# Shaping a nanobody against a DUF1203 protein

Our target is a DUF1203 domain-containing protein from Actinomycetes. The site we are looking at is mostly loop, and brings together the start of the chain, a stretch from its middle and its last residue.

Here is the target: MSDYLIHPLNERGTGGVAVTAGGGEPLRCCLRYATAGEEMALFNYEQPLPGDGPYQQKGAVFTHAEDCAGPASVTAYPREWVGRPQALRAYDARGWIHPSTHVHDGADPDAAIASVLAHPEVVEAHSHNLGYGCYMFRVTRR

And here is our binder, the starting nanobody: QVQLVESGGGLVQVGGSLRLSCVVSGSIGRIFLMGWYRQAPGKRREMVADIEYNGSADYAGSVKGRFTISRDNAKKTSYLQMNNVKPEDTGVYYCRLTNSNIYWGQGTQVTVSS

Structure prediction before any mutation:
Amino acid sequence: MSDYLIHPLNERGTGGVAVTAGGGEPLRCCLRYATAGEEMALFNYEQPLPGDGPYQQKGAVFTHAEDCAGPASVTAYPREWVGRPQALRAYDARGWIHPSTHVHDGADPDAAIASVLAHPEVVEAHSHNLGYGCYMFRVTRR
Amino acid sequence: QVQLVESGGGLVQVGGSLRLSCVVSGSIGRIFLMGWYRQAPGKRREMVADIEYNGSADYAGSVKGRFTISRDNAKKTSYLQMNNVKPEDTGVYYCRLTNSNIYWGQGTQVTVSS
């Protein structure tokens, strides 16, 4: 078990676009890739941050269209996503970006997450796929 | 809308036992992780134990072998069995749950006396 928590989405895409999965779409409700034929929603998700500062972001995410049981664990990095390069955006208690923000290649995501959460002023970090910049999940200390 | 209510705190003699309960009420889906944290005066709140939906539990080193966490998913309740308590176990014990958000209870006092 890791020393951090991963926070999946518990929201549904009300007002989003209904999509049948082609396979391989990253589902943020359960932290895995969709299989072909799964019913999903694509919607604009506002990532939660403390305060009302200037670093608030929104972006497209996939979730299941209906209720989802969620991931098998919130104390382990999603197995299917190991090796996928990420931008790890660290935030302080005001919701402002912290200098520990960095890119990692996905080979040792536990070490990358631990490095930002080792800074006591960091209260959470958000992981974004490199390239298109899509939000994947956020992490906090356990 | 979501409430966490702790119970079972109080005064306990060194070497004794105490059982804490946390009942979650309100409109909430699956609770991925339930846990207990504690805070002694002048100290930071620290993790004591947590338990995943499937029953996989983890413990702080200072309580391993003495405390047991369990959960009843149907009742949305967690339990902390505290055995062989020590003076350093004194503090306010907080229930926490995690789904997409984190929720805290109000805390229950545990005082270990000689």

Numbering runs sequentially along each chain, without an antibody scheme. The structures and binding effects all come from a prediction model, so treat them as plausible guesses rather than measurements.

At the outset, the binder's CDR1 loop lays F32 between the target's P8 and V74. In CDR2, E52 hydrogen-bonds to the target's middle loop, while D50 and D58 form salt bridges with target R142. CDR3 lies along the target's early residues. Each step mutates the best binder so far, which we call the working design, and is compared with it.

## R to I at position 30, A to P at 57, T to K at 98

Together, these mutations are expected to reduce affinity, and we drop them. R30 in CDR1 hydrogen-bonds to the backbone of target A69, while A57 in CDR2 grazes target M1 and T98 in CDR3 grazes target L5 and H7. The variant cannot be placed reliably, and we cannot single out a cause.

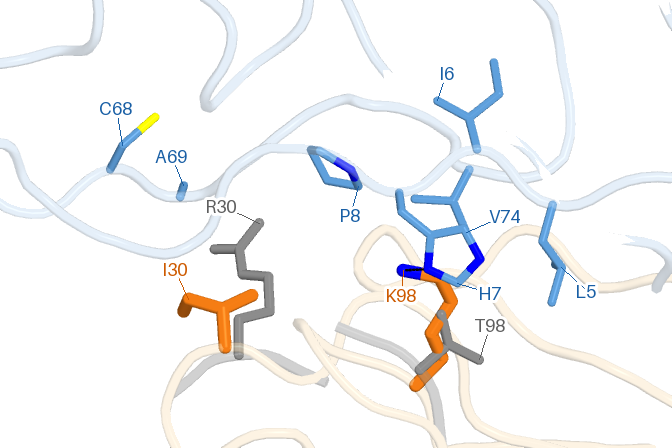
T to K at position 98 and R to I at 30 near target L5, H7 and A69, with old side chains gray, new ones orange and target residues blue. Each close-up shows one of several predicted models, with close polar atoms joined by dashes; the text counts only contacts that most of the models share.

## T to Y at position 98, S to N at 100

With this CDR3 pair, computed binding goes up. Where threonine hardly reached, Y98 rests against target L5, H7 and V74 and hydrogen-bonds to H7 and the I6 backbone. N100 bonds to the backbone of target P8, replacing serine's contacts with target L9, N10 and R138.

Some packing disappears elsewhere, including binder I102 against target H7. The larger ring plausibly compensates by filling space, but the gain belongs to the pair, and both enter the working design.

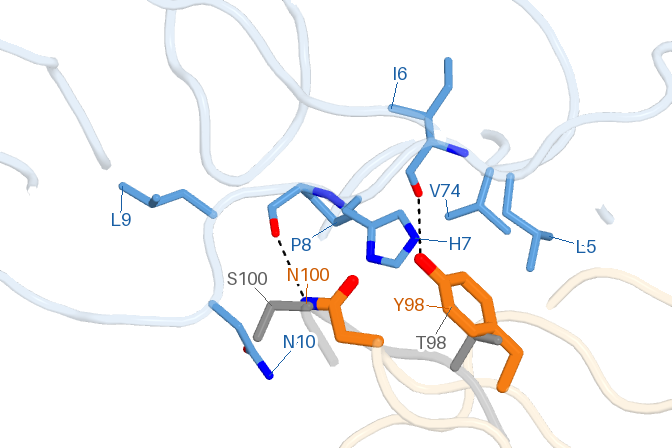
S to N at position 100 and T to Y at 98, beside target L5, I6, H7, P8 and V74.

## N to Q at position 100

Lengthening this amide leaves predicted affinity about the same. Glutamine keeps the hydrogen bond to the target's P8 backbone and adds packing against P8 and N10. Either amide seems able to serve, and we stay with N100.

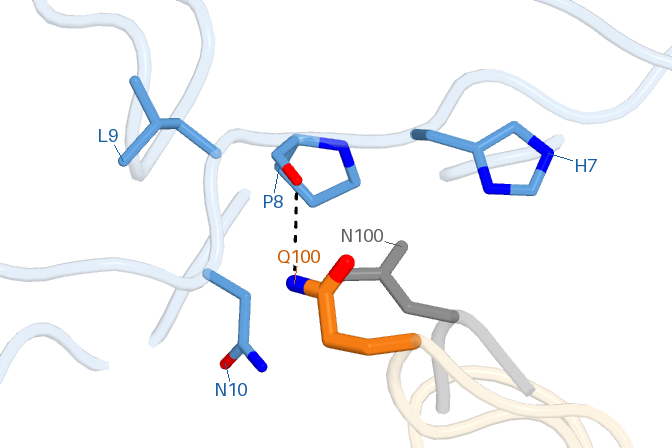
N to Q at position 100, with target H7, P8, L9 and N10.

## F to V at position 32

Here computed binding goes down sharply. The CDR1 phenylalanine lies against target P8, P71 and V74, whereas the valine variant finds no dependable placement. Valine is hydrophobic too, but is probably too short to span this patch. We keep F32.

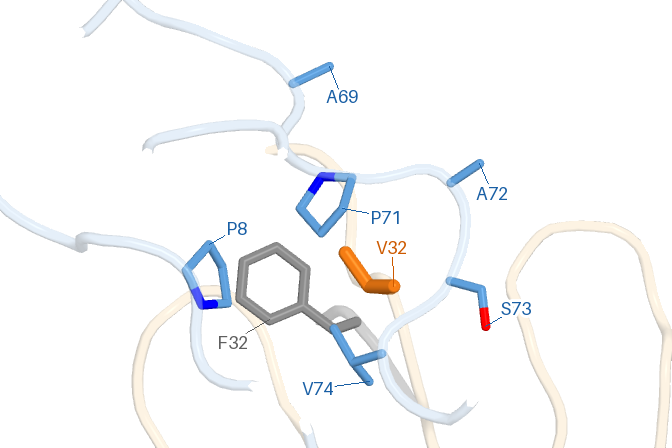
F to V at position 32, among target P8, P71 and V74.

## D to N at position 58

Removing this CDR2 charge is expected to leave affinity essentially unchanged. Asparagine still touches target M1 but gives up the salt bridge to target R142. That bridge looks dispensable, perhaps because the binder's D50 also pairs with R142. D58 stays.

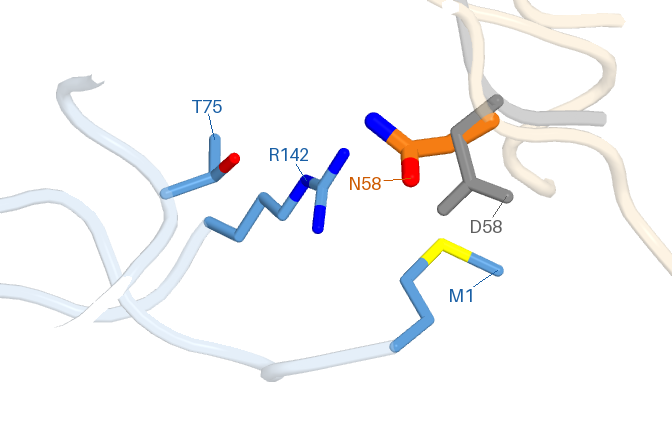
D to N at position 58, near target M1, T75 and R142.

## L to I at position 33, N to K at 100

This pair is expected to reduce affinity greatly, so neither is kept. Beforehand, L33 in CDR1 leans on target T75 and N100 bonds to the target's P8 backbone; afterward, the binding arrangement is uncertain. The altered branching or the long, charged lysine might fit poorly, but we cannot separate them.

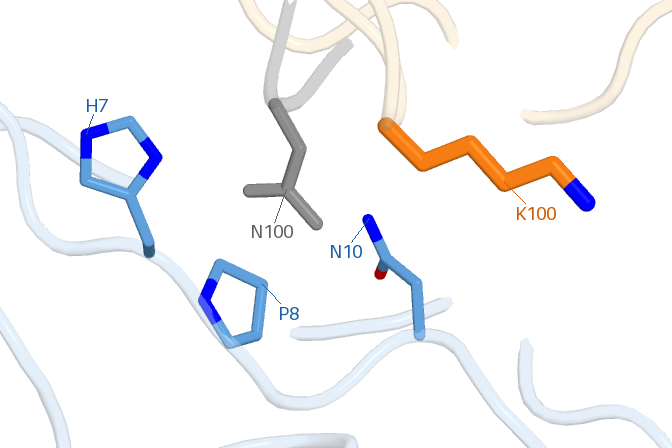
N to K at position 100, facing target H7, P8 and N10.

## E to L at position 52

Computed binding goes down steeply with leucine. The binder's glutamate hydrogen-bonds to target S73 and T75 and to the backbone of V74 and T75. Leucine's side chain can make none of these bonds, which likely explains why the variant has no well-defined position on the target. E52 remains.

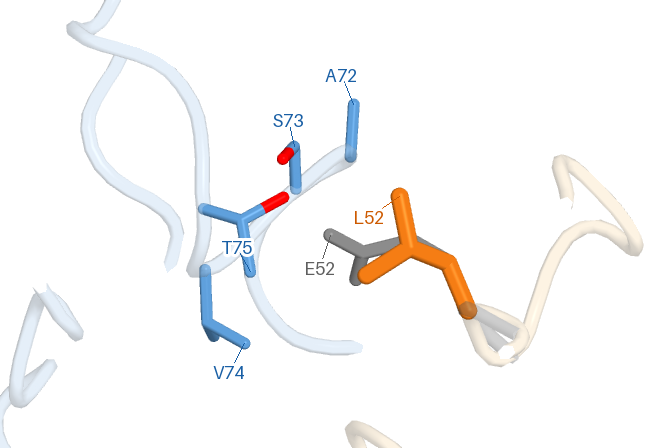
E to L at position 52, with the variant laid onto the earlier design's pose beside target S73, V74 and T75.

## R to L at position 30

This mutation makes little difference to predicted affinity. Arginine's bond to the target's A69 backbone goes, and leucine only brushes target C68, A69 and G70. Binder E52 also loses its bond to the target's T75 backbone, and binder D58 its salt bridge. The contacts don't explain why this costs so little. We retain R30.

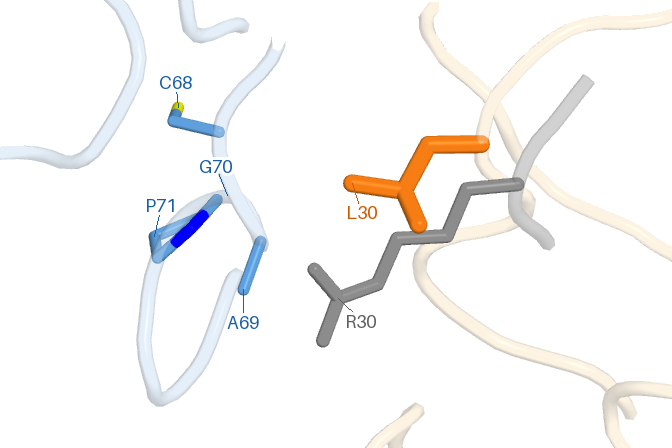
R to L at position 30, alongside target C68, A69 and G70.

## R to K at position 96

Swapping these positive residues in CDR3 is expected to reduce affinity. R96 has only glancing contact with target L5 and R142, yet the lysine variant cannot be positioned with confidence. Direct contacts offer little explanation; arginine may help support the binder's own loop. It stays.

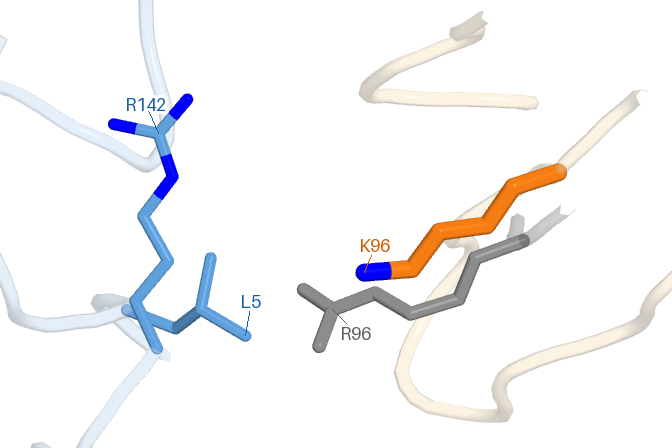
R to K at position 96, near target L5 and R142.

## Y to R at position 53

Computed binding goes up substantially. This CDR2 tyrosine has no lasting target contact, while arginine reaches the backbone of target A69. Binder R30 also gains a bond to the target's C68 backbone. A long, flexible hydrogen-bond donor plausibly suits the exposed carbonyls of a loop. R53 joins the working design.

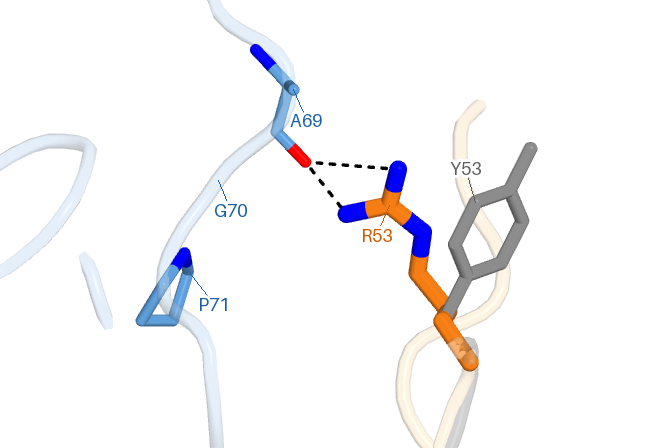
Y to R at position 53, beside target A69, G70 and P71.

## R to F at position 30, E to P at 52

These mutations are expected to reduce affinity severely, and we discard them. They remove the side chains that bond to target C68 and to target S73 through T75, and no convincing complex emerges. The earlier leucine substitutions make position 52 the stronger suspect, though this step doesn't isolate it.

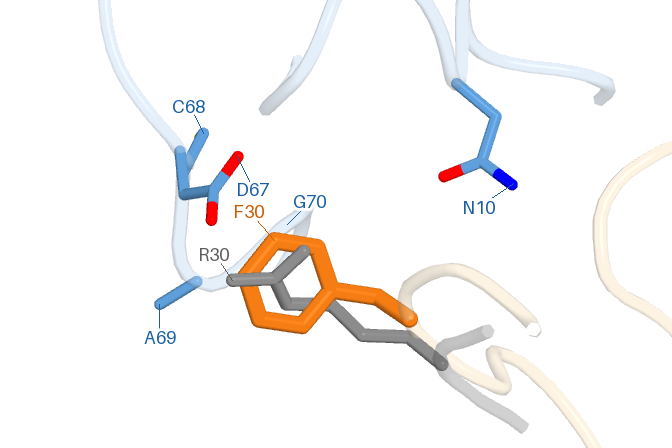
R to F at position 30, near target D67, C68 and A69.

## F to Y at position 32

With a hydroxyl added to the ring, computed binding holds steady. Tyrosine preserves phenylalanine's current contacts with target P8, N10 and V74, and also touches P71. The patch appears to accept either six-membered ring, and we continue with F32.

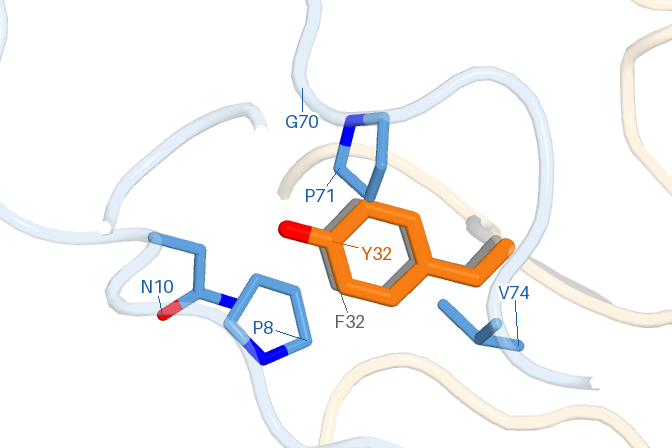
F to Y at position 32, among target P8, N10, P71 and V74.

## R to W at position 53

Computed binding goes down with tryptophan. The bond to the target's A69 backbone vanishes, with no stable contact in its place. Binder R30 shifts its bond from target C68 to A69, and binder N100 loses contact with target H7. Bulk alone apparently cannot replace arginine, which we keep.

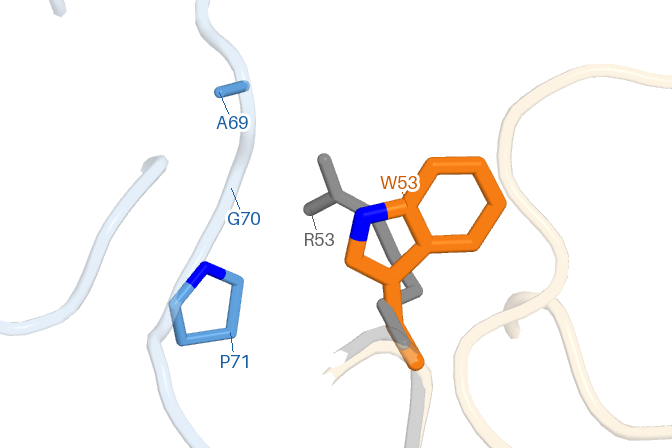
R to W at position 53, with target A69, G70 and P71.

## F to H at position 32

Histidine is expected to reduce affinity by a wide margin. It still meets target P8 and V74 but loses target N10, which binder N100 now touches. That modest rearrangement hardly explains so large a drop. Possibly the smaller, more polar ring is a poor match for proline and valine. F32 stays.

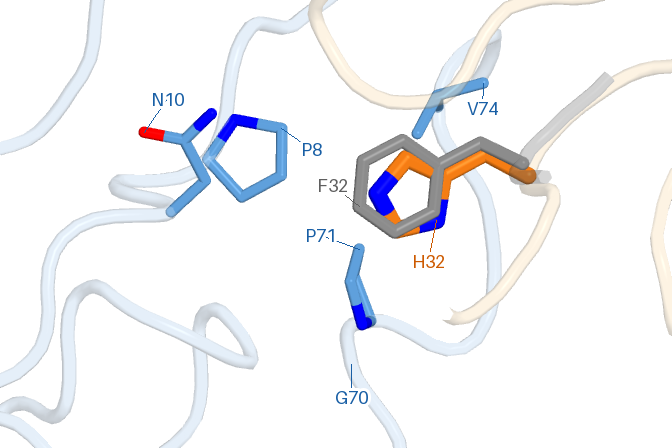
F to H at position 32, near target P8, N10 and V74.

## G to F at position 29, R to Q at 30, S to D at 56

This combination is expected to enhance affinity. In CDR1, F29 rests against target D67, where glycine had no regular contact, and Q30 preserves arginine's contacts with target C68 and A69. In CDR2, D56 skims target M1 just as serine did.

Meanwhile, binder E52 gains packing against target T75, and binder R53 moves its hydrogen bonding from the target's A69 backbone to that of G70 and P71. The added surface and this adjustment may both help, but no mutation is tested alone. All three enter the working design.

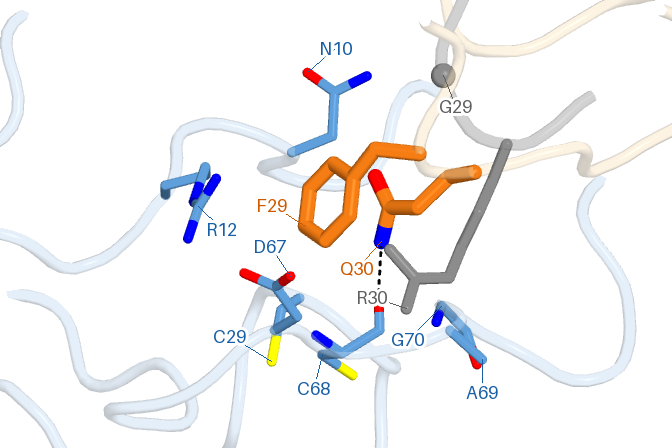
R to Q at position 30 and G to F at 29, beside target D67, C68 and A69.

## R to Y at position 53

When we restore tyrosine, computed binding goes down. Arginine now lies against target A69 and A72, bonds to the backbone of G70 and P71, and pairs its own backbone with that of A72. Tyrosine keeps only the packing against A69. As with tryptophan, lost hydrogen bonding is the likely cost, so R53 remains.

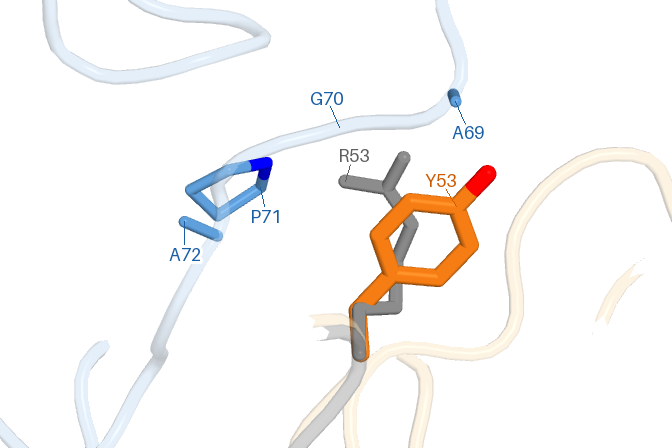
R to Y at position 53, along target A69, G70, P71 and A72.

## Y to F at position 98, N to S at 100

This pair is expected to reduce affinity. F98 still sits against target L5, H7 and V74, but lacks tyrosine's hydrogen bonds to I6 and H7. S100 keeps the bond to target P8, while losing the bond to N10 and the packing against H7. Binder R53 also lets go of target G70 and A72 and bonds to A69. The missing polar contacts probably matter, though we cannot apportion the loss. We keep Y98 and N100.

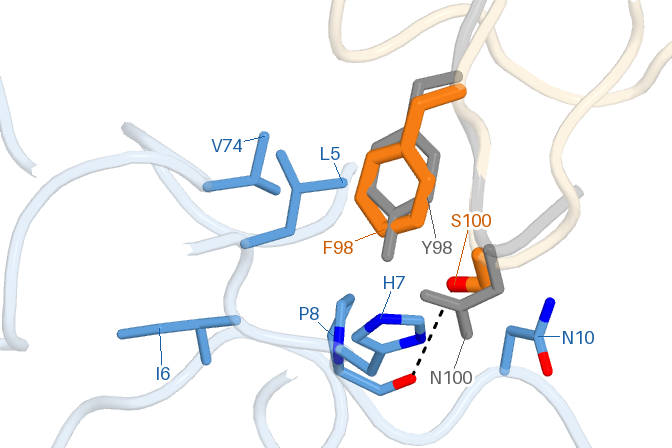
Y to F at position 98 and N to S at 100, with target I6, H7, P8 and N10.

## The resulting design

Our best design overall is this one: QVQLVESGGGLVQVGGSLRLSCVVSGSIFQIFLMGWYRQAPGKRREMVADIERNGDADYAGSVKGRFTISRDNAKKTSYLQMNNVKPEDTGVYYCRLYNNNIYWGQGTQVTVSS

It carries G to F at position 29, R to Q at 30, Y to R at 53, S to D at 56, T to Y at 98 and S to N at 100. Its computed binding is far better than the starting nanobody's, and its interface is predicted with confidence.

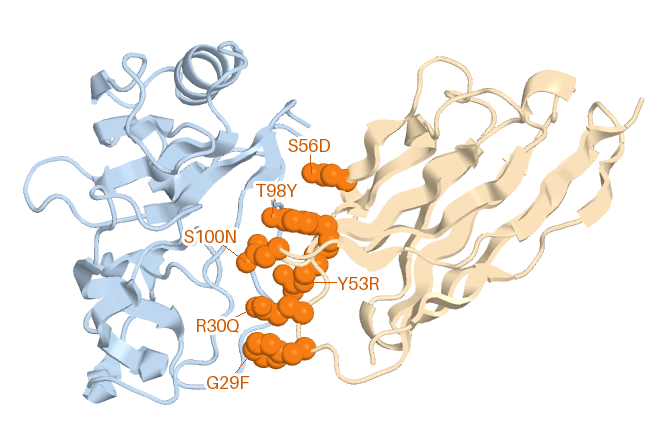
The whole final complex, with the target pale blue, the binder pale orange and side chains that differ from the start as orange spheres.

## What this target wants from a binder

The predictions favor hydrogen bonds to the target's exposed backbone, arranged around a nonpolar patch. At binder position 32, they favor phenylalanine or tyrosine against target P8, P71 and V74. In CDR2, they favor glutamate at 52 for target S73 through T75, and arginine at 53 for target A69 through A72. In CDR3, they favor tyrosine at 98 together with an amide at 100, addressing target L5 through N10.

Binder F29, Q30 and D56 are favored as a group. There is some freedom at position 30, which tolerates leucine, and at 58, which can lose its charge. Binder D50 retains its salt bridge to target R142, though its importance is untested.

For predicted affinity, avoid valine or histidine at 32, leucine at 52, tyrosine or tryptophan at 53, and lysine at 96. Proline at 52 and lysine at 98 or 100 also deserve caution, although each appears only alongside other mutations.